Target, sarcosine oxidase subunit gamma from Alphaproteobacteria: MFKLIPQMPLGGVSKSWAGLNIAEVFSGELVSVAFDDDNSKKLNTRFKKKYGVVPPGPNTFVSIQGGSAFWSGQNQLMLLLDGENINADKDVAIKLDGLAYTSLQSDSWASLTVGGERVYDVLERFTALDLRQPRDGFAARSSAHHMAVFILKLSKTKFHLLTPRSSAQSFYDALCHTADNVI

Starting nanobody: EVQLQASGGGFVQPGGSLRLSCAASGYDLSVSAMGWFRQAPGKEREFVSAISSSSDPRTYYADSVKGRFTISRDNSKNTVYLQMNSLRAEDTATYYCAPPRVAWFDTDPEVYPYWGQGTQVTVSS

The site had three main parts. The binder's CDR1 lay against target Q65 and G66, CDR2 faced the acidic target loop at D82 and E84, and CDR3 covered target strands bearing L80, L81, L154 and K158. Numbering is sequential along each chain. Nothing was measured: all structures and effects on binding were predicted by a model.

Round 1 combined G26->F + R58->D + V102->I + D108->N. G26 had a backbone hydrogen bond to target Q65, V102 rested on target L154, and R58 and D108 formed salt bridges with target E84 and K158. The set amounted to a large predicted downgrade to binding. No reliable pose emerged, leaving the cause unresolved.

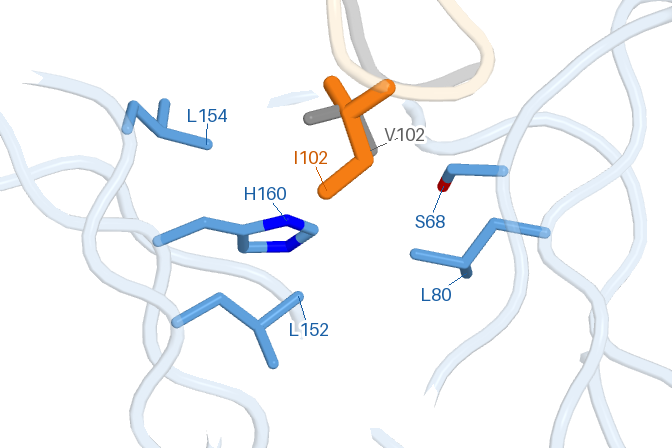
V102->I, with the old side chain gray, the new one orange, and target L80, L154 and H160 blue. Each close-up shows one of several predicted models, with close polar atoms joined by dashes; the discussion ignores those that don't recur across predictions.

Round 2 tried D56->P, at a CDR2 position without steady target contact. Predicted affinity turned out higher, and the substitution was kept. Proline made no steady contact either, though binder W104 gained packing on target H160. Stiffening the loop or removing a charge near an acidic surface may have helped.

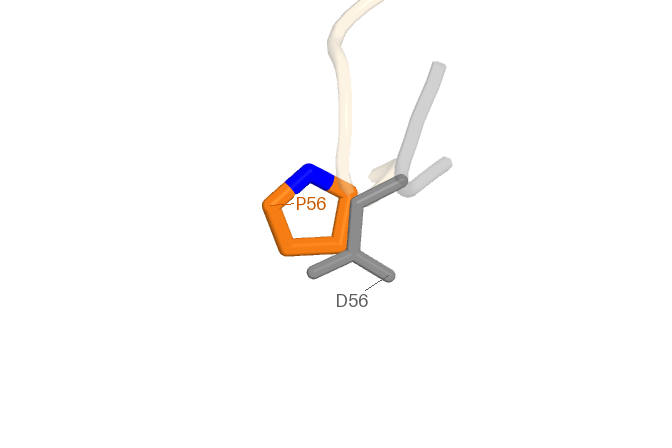
D56->P, with no target residue close enough to draw.

Round 3 paired S52->N + V102->M. S52 grazed target D82, and V102 now only brushed target F61, S68, L154 and their neighbors. Here the pair raised predicted binding and was carried forward. M102 packed against those three residues, plausibly through its longer reach, while N52 lightly touched target D82 through E84. This round could not divide the credit.

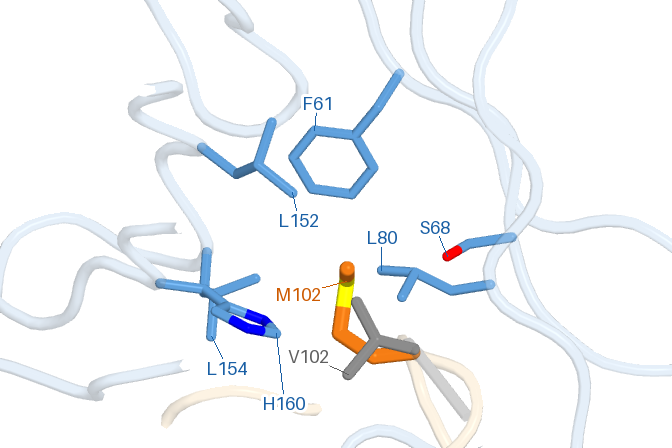
V102->M among target F61, S68 and L154.

Round 4 tested G26->S + W104->Q. G26 bonded to target Q65, and W104 spread across target V25, F26, S27, T113 and H160. The variant ended up predicted to bind much like the best design so far, and was not adopted. S26 lost the bond and Q104 packed only on target F26, but new packing by binder Y27, M102 and A103 may have compensated.

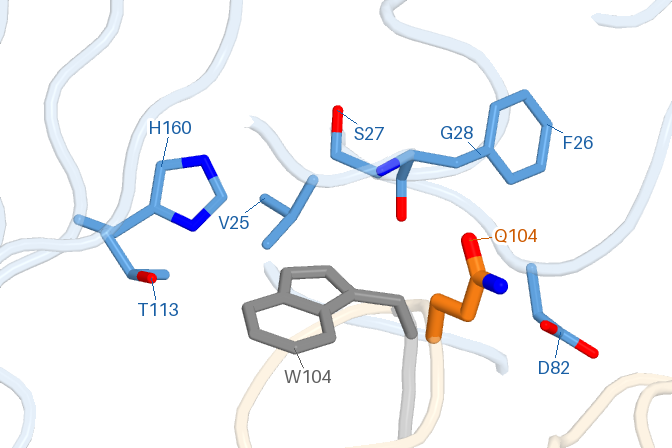
W104->Q beside target V25, F26 and H160.

Round 5 was the reversion N52->S, where asparagine skimmed target D82, G83 and E84. Taken alone, it was predicted to bind far less tightly. Serine grazed only target D82, and binder S54 lost its hydrogen bonds to target E84, suggesting that asparagine helped position CDR2.

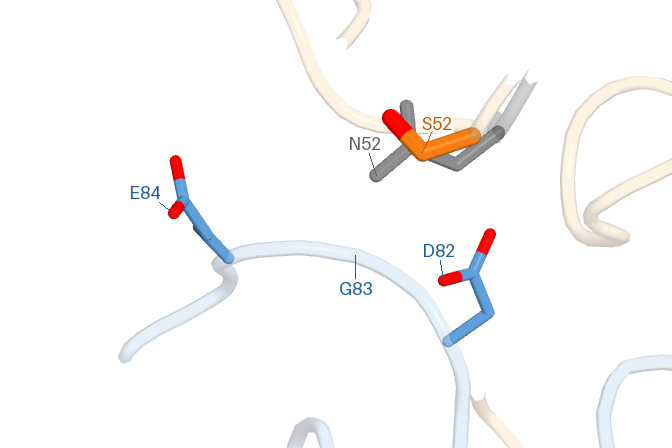
N52->S beside target D82, G83 and E84.

Round 6 made R58->N, replacing a CDR2 arginine that packed and formed a salt bridge with target E84. This read as neutral for predicted binding, and R58 stayed. Asparagine hardly reached target E84, so the bridge was apparently dispensable, or offset by new CDR3 contacts.

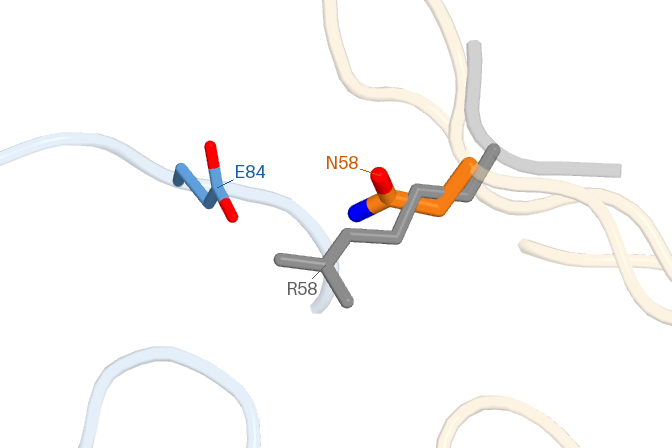
R58->N beside target E84.

Round 7 combined V31->N + S54->G + R58->T + W104->F. V31 touched target G66, S54 and R58 held target E84, and W104 covered the patch around target V25. Computed affinity turned out far lower. Both holds on target E84 vanished, N31 made only glancing contact, and F104 kept part of its patch. The losses probably accumulated.

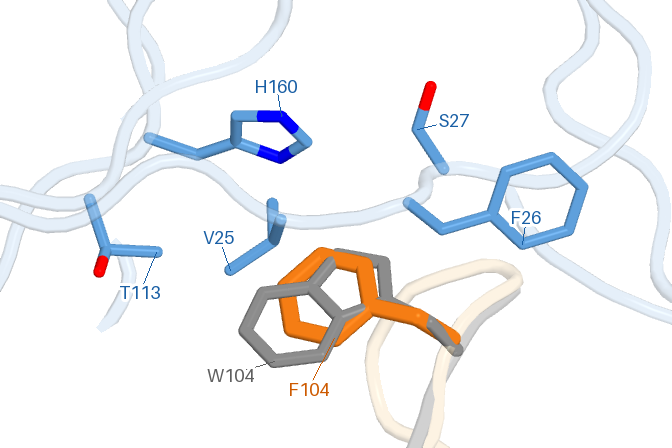
W104->F beside target V25, S27 and H160.

Round 8 tried S54->R, where serine hydrogen-bonded to the backbone and side chain of target E84. Here arginine sharply lowered modelled binding. It packed against that glutamate and formed a salt bridge, yet the serine's bonds were gone. Short-range geometry seemed to matter more than complementary charge.

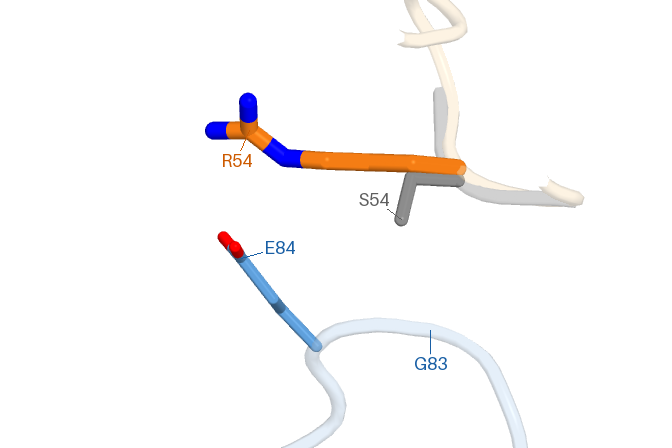
S54->R beside target G83 and E84.

Round 9 tested S53->R. This serine used its backbone and hydroxyl to bond with target D82. With arginine swapped in, the binder ended up far weaker in the prediction. R53 still reached target D82, but binder S32, A33 and S54 lost hydrogen bonds, as though its bulk had unseated them.

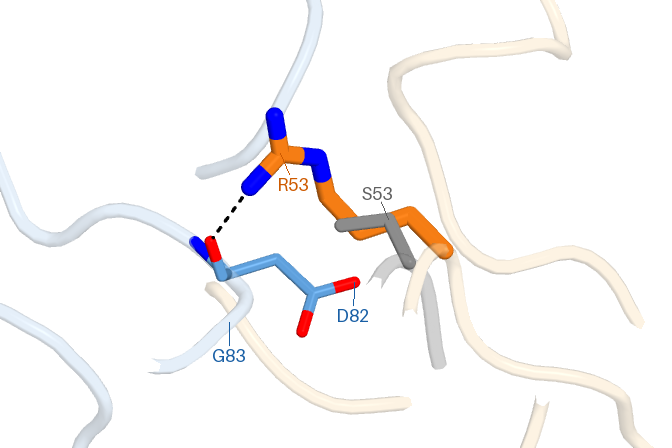
S53->R beside target D82 and G83.

Round 10 made Y27->Q in CDR1, where tyrosine only brushed target Q65. On its own, the substitution was expected to leave binding far weaker. Q27 found no steady contact, and binder G26 and D28 lost their backbone bonds to target Q65. The ring may have been supporting the loop's shape.

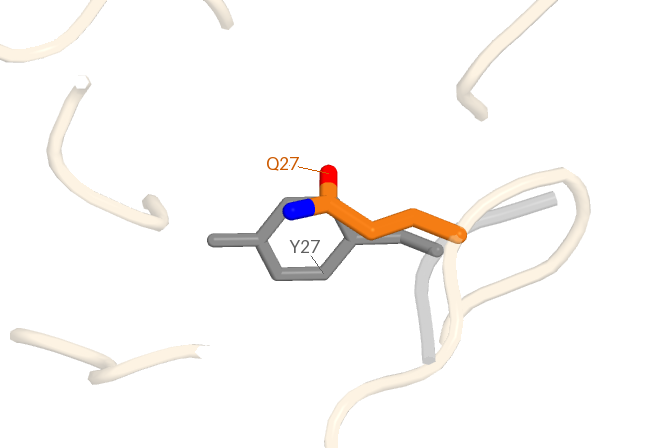
Y27->Q, with the old binder laid onto the new pose and no target residue close enough to draw.

Round 11 paired A33->S + D106->R. The backbone of A33 bonded to target D82, and D106 formed a salt bridge with target K158. The pair was a large downgrade to predicted binding. S33 hydrogen-bonded to target D82, while R106 merely grazed target F26. Reversing a charge beside lysine was a plausible cause, though not isolated.

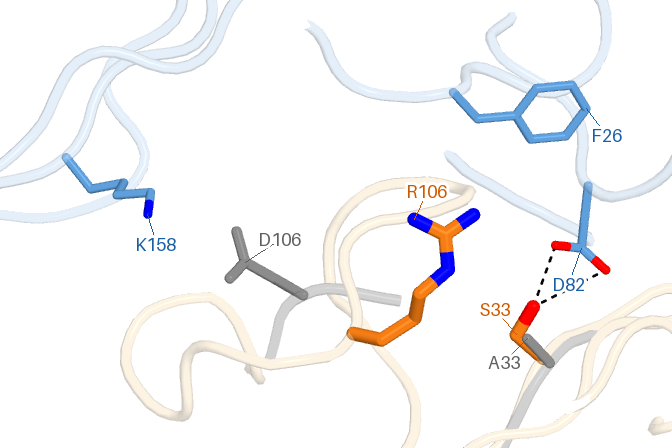
D106->R + A33->S with target F26, D82 and K158.

Round 12 combined R58->K + R101->A + D108->Q + E110->Q. R101 engaged target F61, S63, D136 and L154, while R58, D108 and E110 met target E84, K158 and T157, respectively. Predicted affinity came out far lower. K58 preserved its salt bridge, but Q108 turned to target N21, and A101 and Q110 made only faint contact, pointing to CDR3 as the likely source.

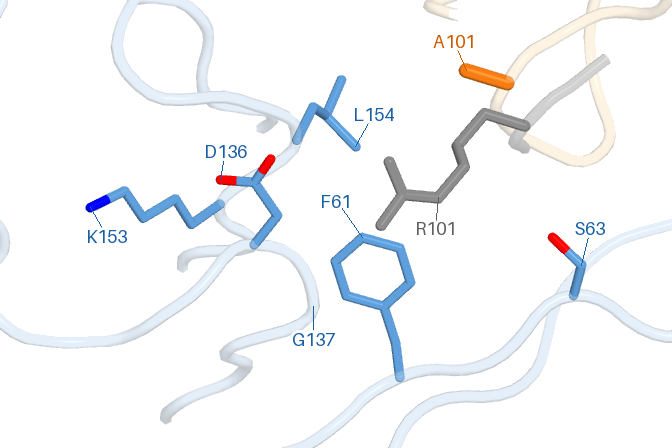
R101->A among target F61, S63, D136 and L154.

Round 13 tried Y27->T, again replacing the tyrosine that brushed target Q65. Here threonine greatly lowered computed binding. It made no steady contact, the pose shifted, and the flanking backbone bonds to target Q65 disappeared. As with glutamine, a smaller polar residue seemed unable to brace CDR1.

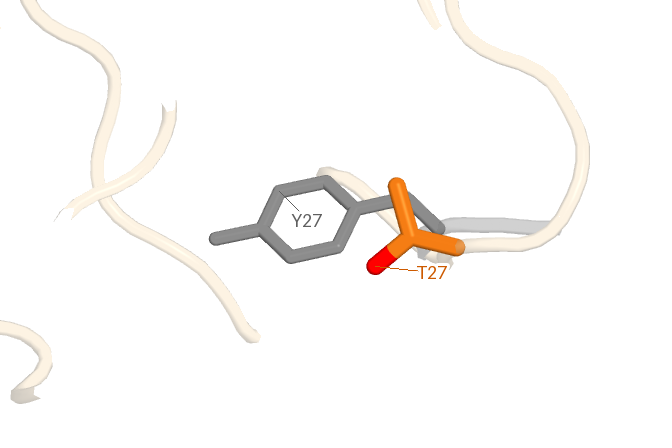
Y27->T, with the old binder laid onto the new pose and no target residue within drawing range.

Round 14 combined V31->T + S32->K + S54->V + R58->E. V31 and S32 contacted target G66, while S54 and R58 held target E84. The variant ended up a far weaker predicted binder, with no trustworthy pose. Losing a hydroxyl and placing acid against acid were possible reasons, but no contacts could confirm them.

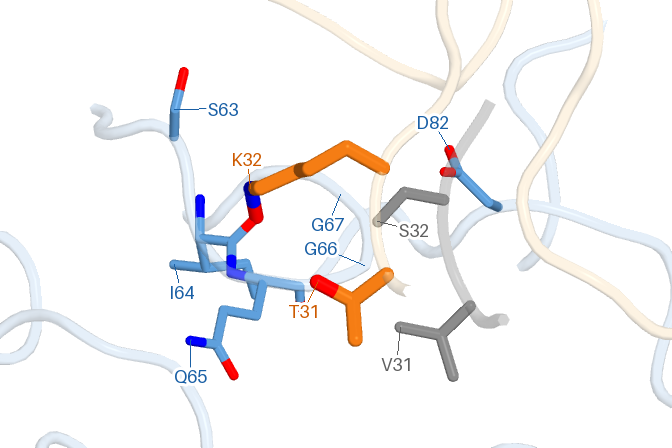
S32->K + V31->T near target Q65, G66 and D82.

Round 15 made A103->G, where the CDR3 alanine nestled against target L80 and L81. Taken alone, this variant was predicted to bind less tightly. Glycine traded that packing for a backbone-to-backbone bond with target D82, apparently a poor exchange for the methyl group.

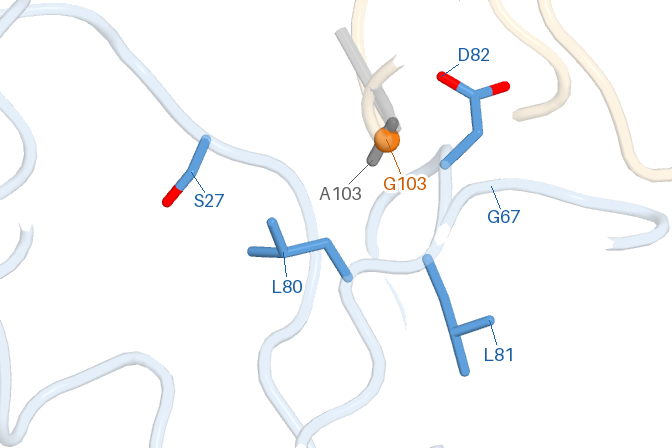
A103->G beside target L80, L81 and D82.

Round 16 combined D28->Y + N52->G + R58->Q + D106->R. D28 bonded to target Q65, N52 skimmed the acidic loop, and R58 and D106 paired with target E84 and K158. The set counted as a severe downgrade to modelled binding. Without a dependable pose, no single substitution could be blamed.

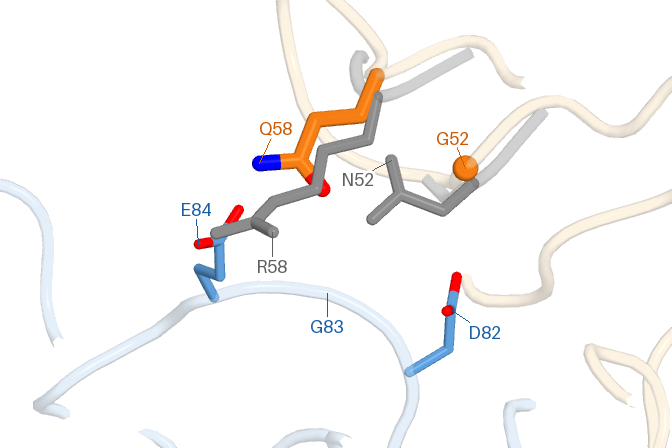
R58->Q + N52->G near target D82, G83 and E84, with the variant laid onto the earlier design's pose.

Round 17 combined V31->I + M102->V + V111->L + P113->A. V31 touched target G66, M102 lay on target F61, S68 and L154, V111 met target L154 and K158, and P113 had no steady contact. Predicted affinity turned out higher, making this the best design so far. I31 added target Y51 and Q65, V102 retained only target L154, L111 kept the same partners, and A113 stayed out of contact. Binder S53 and A103 gained bonds to the target backbone, while R101 lost several contacts. Closer seating of the loops may explain the shared gain.

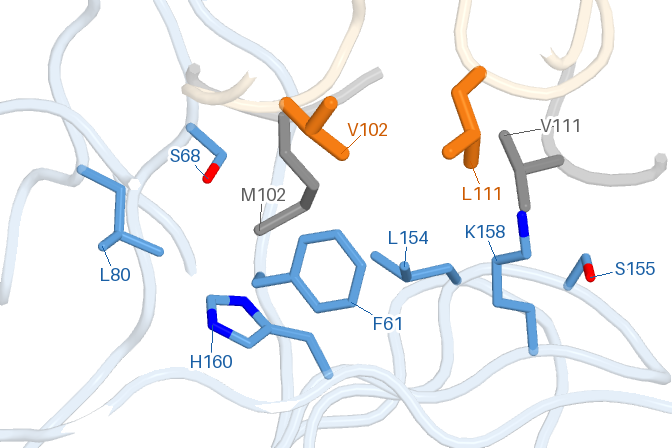
M102->V + V111->L near target F61, L154 and K158.

Round 18 paired A103->N + W104->M. A103 bonded to the backbone of target G28 and packed against target L80 and L81, while W104 covered target V25, S27, T113, L154 and H160. Here the pair lowered predicted binding. N103 bonded to target S27 instead and lost target L81, while M104 kept most of the packing. A larger polar residue may have fitted poorly against the leucines, though neither change was tested alone.

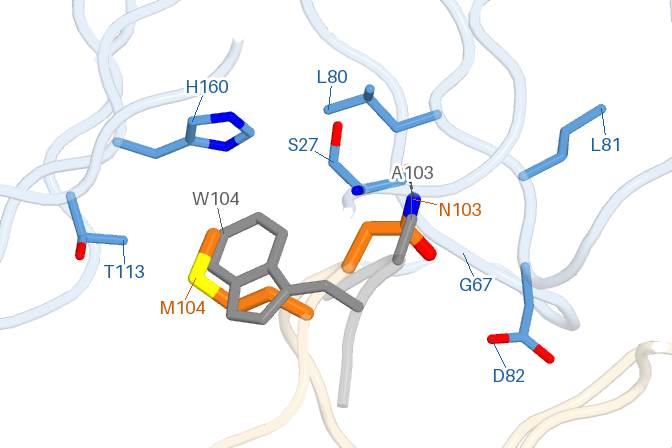
A103->N + W104->M near target S27, L80, L81 and H160.

The best design overall came from round 17 and was predicted to bind far better than the start. It carried V31->I + S52->N + D56->P + V111->L + P113->A, with position 102 back at valine.

Final nanobody: EVQLQASGGGFVQPGGSLRLSCAASGYDLSISAMGWFRQAPGKEREFVSAINSSSPPRTYYADSVKGRFTISRDNSKNTVYLQMNSLRAEDTATYYCAPPRVAWFDTDPELYAYWGQGTQVTVSS

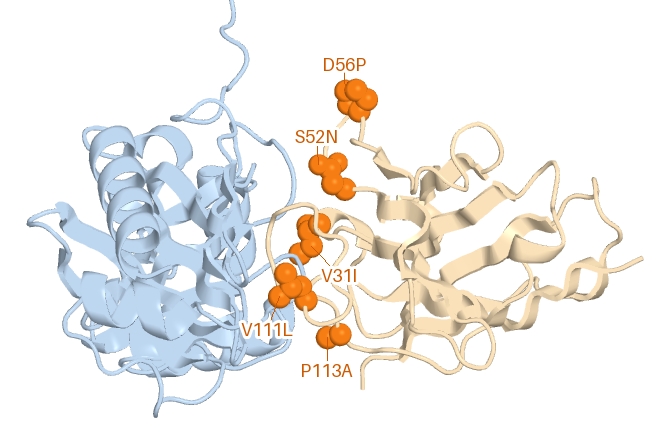
The final complex, with the target pale blue, the binder pale orange, and side chains that differ from the start as orange spheres.

Against target Q65 and G66, the predictions favored a CDR1 that kept its backbone bonds, with tyrosine at 27 rather than glutamine or threonine. Isoleucine at 31 packed more widely, although its benefit was never isolated. At target D82 and E84, they favored asparagine at binder 52, small hydrogen-bonding serines at 53 and 54, and proline at 56. Arginine in place of either serine was a change to avoid despite the acidic surface, whereas position 58 tolerated losing its charge.

In CDR3, the favored designs set alanine at 103 against target L80 and L81, and hydrophobic side chains at 102 and 111 against target L154. Tryptophan at 104 covered a broad patch without appearing indispensable. They also retained R101 and the aspartates at 106 and 108 facing target K158. Every variant that disturbed those charges fared far worse in the predictions, though always with other substitutions present.